# Recognition of a SAICAR synthetase domain by a minibinder

The starting design is a 65-residue minibinder that lays its fifth strand along a strand of the target and rests the face of its sheet against a neighboring helix. The target is a SAICAR synthetase/ADE2 N-terminal domain-containing protein from Bilateria.

Target sequence: MLSKECDMIPIEWVTRRLATGSFLKRLSGVPKGYRFHPLKHETLYKDDANHNPHWSVGQIISAKFKYNDVLIGPTEVDIMTRTYILVSEVLEKIWASYNCVLVNMKIEFGVDRSRKTGS

Starting binder: MEVARVEIRENEDGILTIEFYDADGLIILQLDIDKDSGEYYVKYFDENGDDFLAARLRASLEPLQ

This is the structural model for those sequences.
């Protein structure tokens, strides 16, 4: 699994439970360790020259990313949206059983180079 | 996408694997977690059980305090 070649979609899918680290520098007035309810979700376009700006789901769809004849359209974005929320919820429970808080999670999706779309 | 069953197992090398299944028994999603490195790997499966999308995940953890 880890050795599979993928074309990575330049979107970071981020969840955040606690306000720590570099996030505190982006938001004034929030005390260290503030716990978000509901869980904070954000999507960022990976563009270092423009400081990885926040992109909406609509912006992601409008970008029309395409890899190996797979278009990243509304269906694909919906799958990714539902996936990262589900993963975050499950991981939070798993790490709580190990007496750990999942502070934040960042996921990047890619298209498997050996797979053509069947969606 | 409705998850009906979750299976969790620890592999012999300490990798935790979590599999999500629908009501028909088809796999939807697989997570492989290396607890030591903090790296996670995600595979999403389409309606035919074929993998379509892969992912790289990173998490930040703190002790419960």
């Amino acid at each position: 699994m880890l050795s599979k070649e993928c074309d990575m979609i330049p979107i970071e899918w981020v969840t955040r439970r606690l306000a720590t680290g570099s996030f505190l520098k982006r938001l004034s007035g929030v005390p260290k360790g503030y716990r978000f309810h509901p869980l904070k979700h954000e999507t960022l376009y990976k563009d270092d020259a423009n400081h990885n700006p926040h992109w909406s789901v609509g912006q992601i769809i409008s970008a029309k990313f395409k890899y190996n004849d797979v278009l990243i359209g509304p269906t694909e974005v919906d799958i990714m949206t539902r996936t990262y929320i589900l993963v975050s919820e499950v991981l939070e429970k798993i790490w709580a059983s190990y007496n750990c808080v999942l502070v934040n999670m960042k996921i990047e999706f890619g298209v498997d180079r050996s797979r053509k779309t069947g969606s | 996408m409705e998850v009906a069953r979750v299976e969790i197992r620890e592999n012999e090398d300490g990798i935790l694997t979590i599999e999500f299944y629908d009501a028909d028994g088809l796999i939807i999603l697989q997570l492989d977690i290396d607890k030591d490195s903090g790296e996670y790997y995600v595979k999403y499966f389409d309606e035919n059980g074929d993998d379509f999308l892969a992912a790289r995940l990173r998490a930040s953890l703190e002790p419960l305090q």

Backbone hydrogen bonds tie the binder's Ala54–Leu64 stretch to the target's Asn99–Gly110 stretch. Alongside, binder Ile18, Phe20, Leu31 and Ile33 cover target Leu86, Val90, Leu91 and Ile94. All structures and outcomes here come from computation, not measurement. Each step mutates the binder, working from the best design so far.

## Step 1: p.Ser60Phe/p.Glu62Ile

The binder with p.Ser60Phe/p.Glu62Ile is predicted to roughly match the starting design. The original residues form backbone hydrogen bonds with target Val101, Val103 and Asn104. The variant cannot be placed reliably, so its contacts are unknown, and the starting design stays.

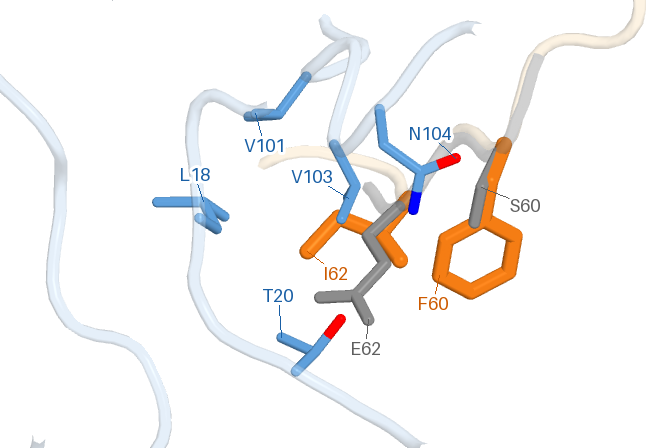
The p.Ser60Phe/p.Glu62Ile sites near target Val101, Val103 and Asn104, with old side chains gray, new ones orange and target residues blue. Each close-up shows one of several predicted models, with close polar atoms joined by dashes; the description keeps to bonds found in a majority of the models.

## Step 2: p.Phe20His/p.Ala59Gly/p.Leu64Tyr

The modelled interaction of the p.Phe20His/p.Ala59Gly/p.Leu64Tyr variant loses strength against the starting design. Beforehand, binder Phe20 covers target Leu86 and Val90, binder Ala59 makes only glancing contact, and binder Leu64 meets target Asn99 and Val101. A more polar ring or a more flexible strand could be costly, but the new pose is uncertain. The set is dropped.

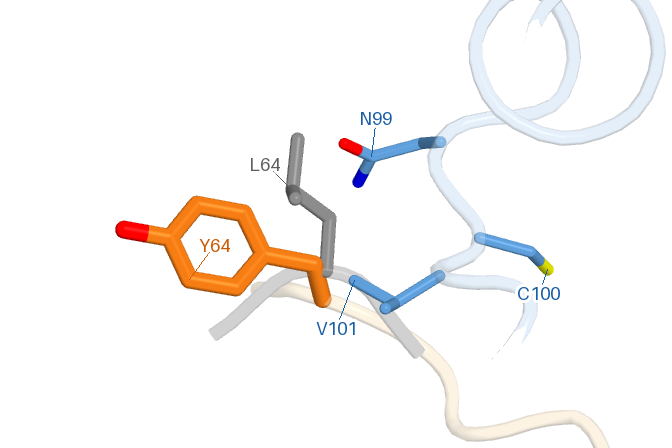
The p.Leu64Tyr site with target Asn99, Cys100 and Val101.

## Step 3: p.Asp51Phe

Taken on its own, p.Asp51Phe appears to favor binding in the prediction. The aspartate, in a binder loop, forms a salt bridge with target Lys4 and a backbone hydrogen bond to target Arg115, but lies near the like charge of target Asp112. Phenylalanine gives up both bonds and rests against Asp112. Relief of repulsion plausibly outweighs the losses, and the mutation is kept.

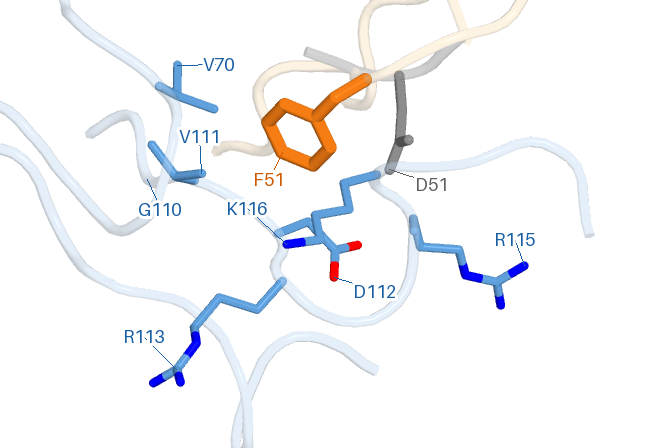
The p.Asp51Phe site near target Asp112 and Arg115, with the old binder laid onto the new pose.

## Step 4: p.Leu53Phe/p.Glu62Tyr

Computationally, the binder carrying p.Leu53Phe/p.Glu62Tyr binds far more favorably than the best design so far. Where binder Leu53 contacts target Met80, phenylalanine also reaches target Glu76, Ile79 and Val111. Binder Tyr62 keeps the backbone bond to target Val101 but loses contact with target Val103, while binder Phe51 gains a backbone bond to target Arg115. Better filling between helix and strand is a likely explanation, although this step does not separate the mutations. Both are carried forward.

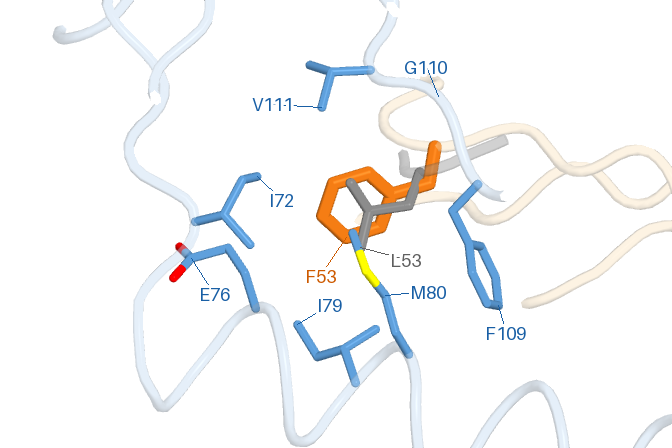
The p.Leu53Phe site among target Glu76, Ile79, Met80 and Val111.

## Step 5: p.Ile33Thr/p.Phe52Tyr/p.Leu57Lys

With p.Ile33Thr/p.Phe52Tyr/p.Leu57Lys, the predicted association seems to deteriorate sharply. Binder Ile33 and Leu57 originally share target Leu91, the leucine also touching target Met105 and Ile107, while binder Phe52 lies against target Val70 and Arg115. Burying polar or charged groups in a hydrophobic patch is usually expensive, but no dependable pose supports that reading. None is kept.

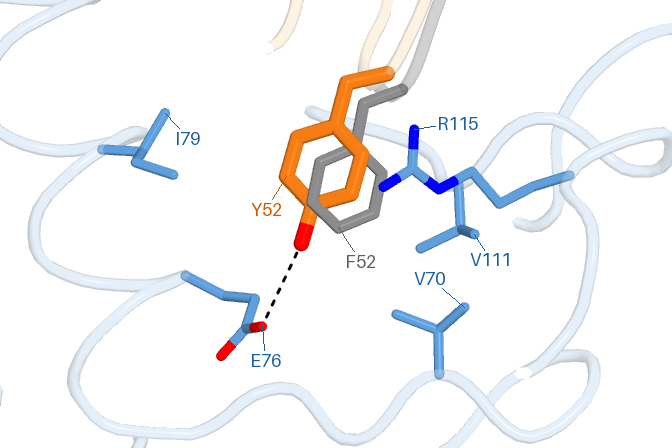
The p.Phe52Tyr site with target Val70, Glu76 and Arg115.

## Step 6: p.Phe51Leu/p.Arg58Thr

The binder with p.Phe51Leu/p.Arg58Thr is predicted to outbind the best design so far. Binder Leu51 retains the contacts with target Asp112 and Arg115, though not the ring's contact with target Cys6. Binder Thr58 preserves backbone pairing with target Lys106, and binder Val42 now meets target Ile107. Threonine's preference for strands may help, as the contacts explain little. Both mutations stay.

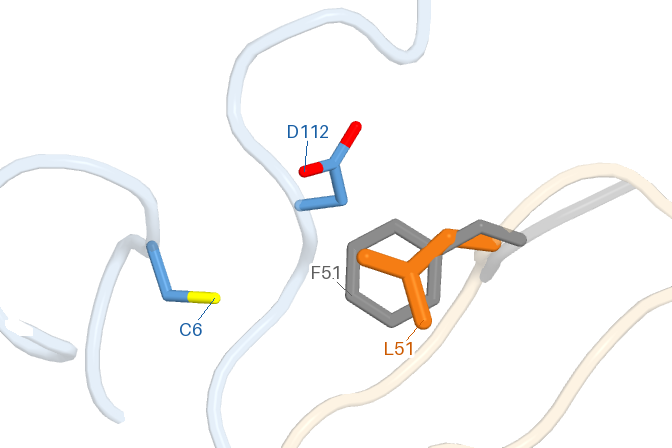
The p.Phe51Leu site beside target Cys6 and Asp112.

## Step 7: p.Ser37Gly/p.Ala54Lys/p.Arg56Lys

The computed interaction of the p.Ser37Gly/p.Ala54Lys/p.Arg56Lys variant gains strength over the best design so far. Binder Ala54 offers only a backbone bond to target Gly110. Lysine keeps it, runs along target Leu2 and Cys6, and forms salt bridges with target Glu5 and Asp112. That may outweigh the salt bridge to target Glu108 lost at binder position 56. Binder Gly37 only grazes target Trp95.

The binder's N-terminal region also gains contacts, its Val3, Ile8 and Leu16 meeting target Leu86, Ile94 and Tyr98 respectively, while binder Leu31, Lys35 and Tyr40 give up some packing. All three mutations are adopted.

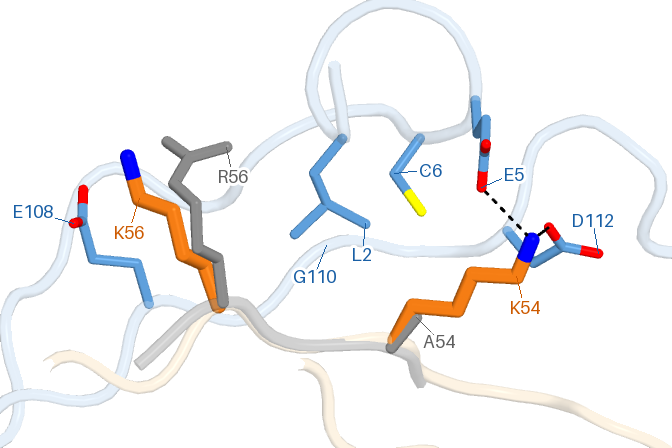
The p.Ala54Lys/p.Arg56Lys sites with target Leu2, Glu5, Cys6, Glu108 and Asp112.

## Step 8: p.Glu2Asp/p.Leu61Tyr

Taken as a pair, p.Glu2Asp/p.Leu61Tyr appears to strongly disfavor modelled binding. Binder position 2 loses a faint contact with target Arg82. Binder Tyr61 still touches target Trp95 and Cys100 but loses the leucine's contact with target Leu102, suggesting that the larger ring fits poorly. The N-terminal contacts from step 7 also vanish, and the pair is discarded.

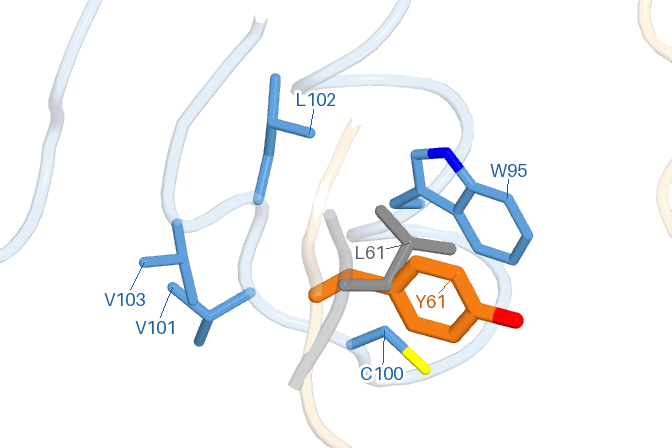
The p.Leu61Tyr site with target Trp95, Cys100 and Leu102.

## Step 9: p.Lys35Tyr

Computationally, the binder carrying p.Lys35Tyr binds much less favorably than the best design so far. The lysine lies against target Tyr98, whereas tyrosine settles on target Trp95. Binder Tyr40 and Ala55 gain contacts, but the N-terminal ones are lost, perhaps because the sheet sits differently. Lysine is retained.

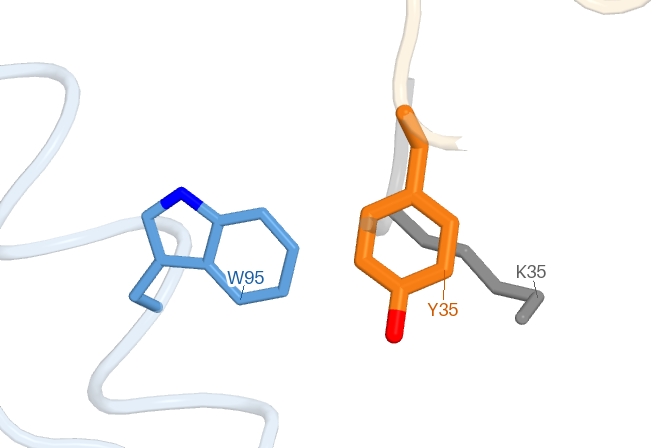
The p.Lys35Tyr site beside target Trp95, with the old binder laid onto the new pose.

## Step 10: p.Lys35Gly/p.Phe52Tyr

With p.Lys35Gly/p.Phe52Tyr, the modelled association seems to deteriorate greatly. Glycine has no side chain to offer target Tyr98. Binder Tyr52 gains a hydrogen bond to target Glu76 but loses backbone pairing with target Asp112, and the N-terminal contacts go again. Either mutation could be responsible, and neither is kept.

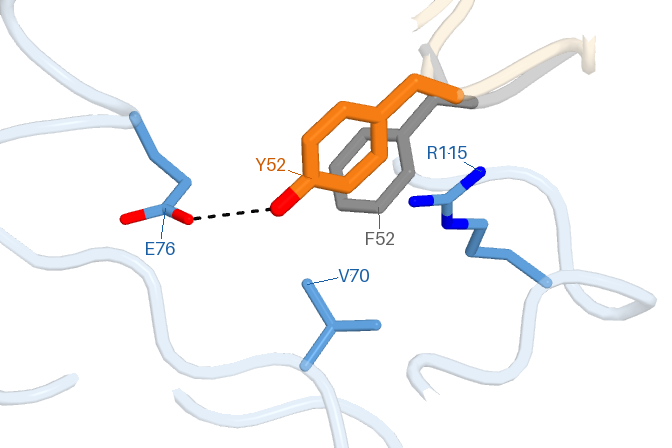
The p.Phe52Tyr site among target Val70, Glu76 and Arg115.

## Step 11: p.Leu64Phe

The binder with p.Leu64Phe is predicted to underperform the best design so far by a wide margin. The ring keeps leucine's contacts with target Asn99 and Val101 and adds target Cys100. However, binder Leu61 loses that same cysteine, and binder Ile33 and Phe53 lose target Ile94 and Ile72 respectively. Extra bulk may disturb the wider fit, and leucine stays.

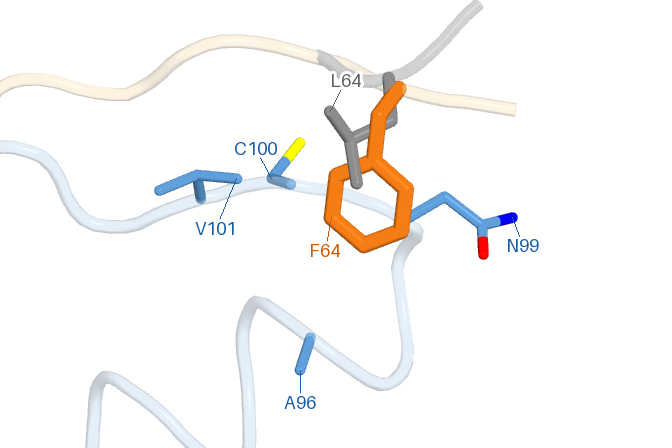
The p.Leu64Phe site with target Asn99, Cys100 and Val101.

## Step 12: p.Asp46Glu/p.Phe53Leu

The predicted interaction of the p.Asp46Glu/p.Phe53Leu variant loses much strength against the best design so far. Binder Glu46 preserves the salt bridge with target Arg115. Binder Leu53 picks up target Phe109 but no longer reaches target Ile72, Glu76 or Ile79, and the N-terminal contacts disappear. Like step 4, this points to the ring's value without isolating it. The pair is dropped.

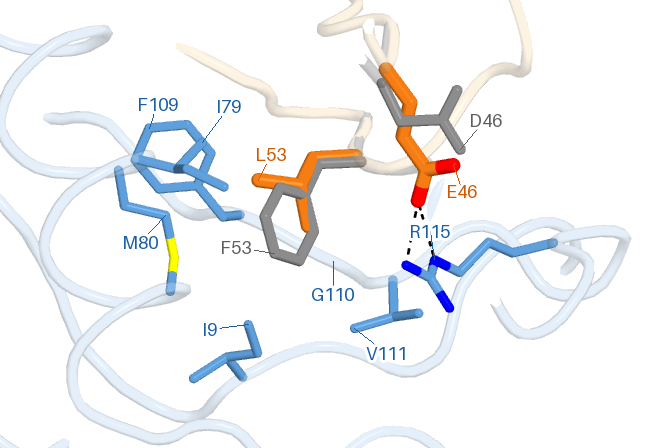
The p.Asp46Glu/p.Phe53Leu sites with target Ile79, Met80, Phe109 and Arg115.

## Step 13: p.Tyr44Phe

On its own, p.Tyr44Phe appears to heavily disfavor computed binding. Without its hydroxyl, the ring trades target Ile79 for target Thr83 and Phe109, while binder Met1, Leu16 and Leu29 lose contacts with the helix. The hydroxyl may help position the ring, although it shows no hydrogen bond to the target. Tyrosine stays.

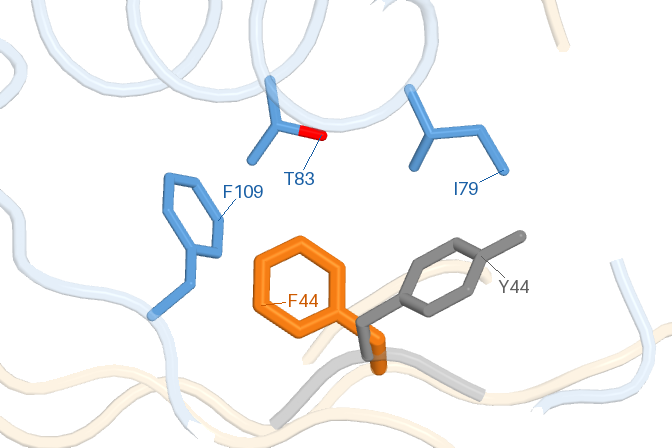
The p.Tyr44Phe site with target Ile79, Thr83 and Phe109.

## Step 14: p.Leu51Thr

Computationally, the binder carrying p.Leu51Thr binds less favorably than the best design so far. By now the leucine only brushes target Asp112 and Arg115, and threonine sits more firmly against Asp112, so local contacts do not explain the decline. The N-terminal contacts are again absent, and the mutation is set aside.

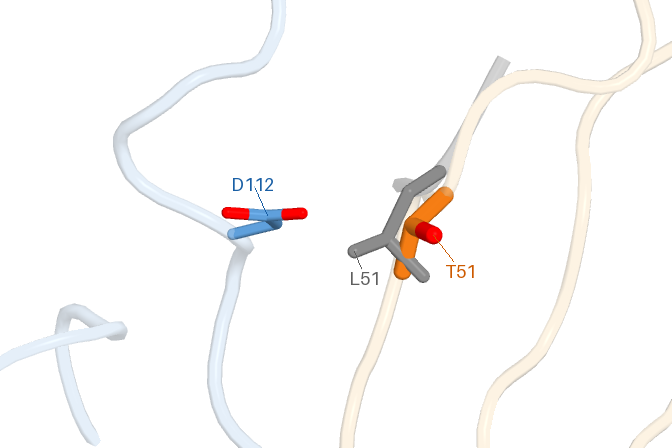
The p.Leu51Thr site beside target Asp112.

## Step 15: p.Tyr44Val

With p.Tyr44Val, the predicted association seems to weaken. Valine is probably too short to replace the ring against target Ile79, which it scarcely reaches. The N-terminal contacts give way to others along the helix, and tyrosine is again retained.

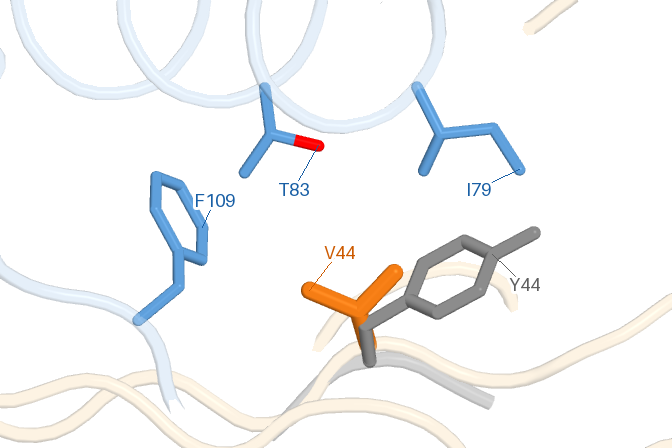
The p.Tyr44Val site with target Ile79, Thr83 and Phe109.

## Step 16: p.Lys35Arg

The binder with p.Lys35Arg is expected to underperform the best design so far. Arginine keeps the charge, leans on target Trp95 and replaces lysine's packing against target Tyr98 with a hydrogen bond. The N-terminal contacts are lost, though this accompanies so many unrelated mutations that it may reflect an alternative seating rather than a specific cause. Lysine stays.

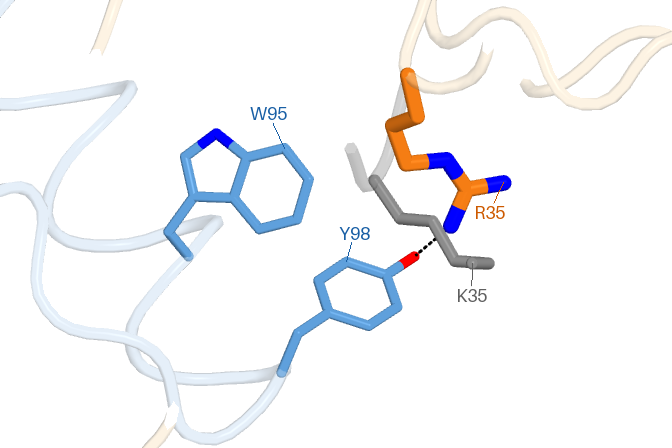
The p.Lys35Arg site near target Trp95 and Tyr98, with the old binder laid onto the new pose.

## The resulting design

The best design overall comes from step 7 and is predicted to bind far better than the start, with a confidently modelled interface. It carries p.Ser37Gly/p.Asp51Leu/p.Leu53Phe/p.Ala54Lys/p.Arg56Lys/p.Arg58Thr/p.Glu62Tyr.

Final binder: MEVARVEIRENEDGILTIEFYDADGLIILQLDIDKDGGEYYVKYFDENGDLFFKAKLTASLYPLQ

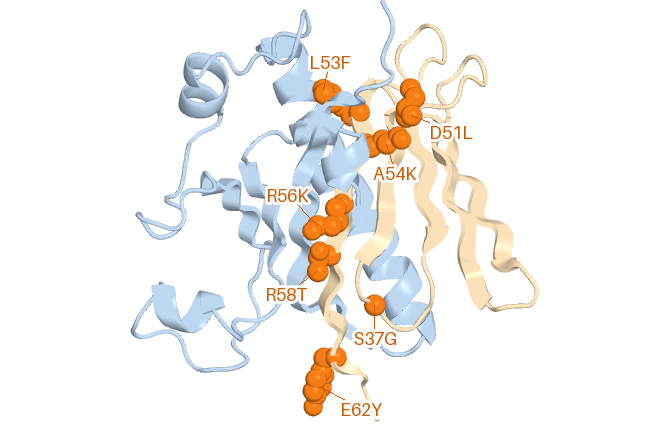
The final complex, with the target pale blue, the binder pale orange and side chains that differ from the start as orange spheres.

## What the target wants

The predictions favor a binder strand paired with the target from Asn99 to Asp112, backed by a hydrophobic face in which binder Phe20, Ile33, Leu57 and Leu61 meet the helix. In the binder, single mutations support a nonpolar residue at 51, tyrosine at 44, lysine at 35 and leucine at 64. Combined mutations suggest phenylalanine at 53, to fill the space around target Ile79 and Met80, and lysine at 54, to complement target Glu5 and Asp112.

The predictions disfavor an acid beside target Asp112 and extra bulk at binder position 64. Less certainly, they argue against tyrosine at binder positions 52 and 61 and polar groups on the hydrophobic face. They also favor preserving the fit of the whole sheet over adding a local contact at its expense.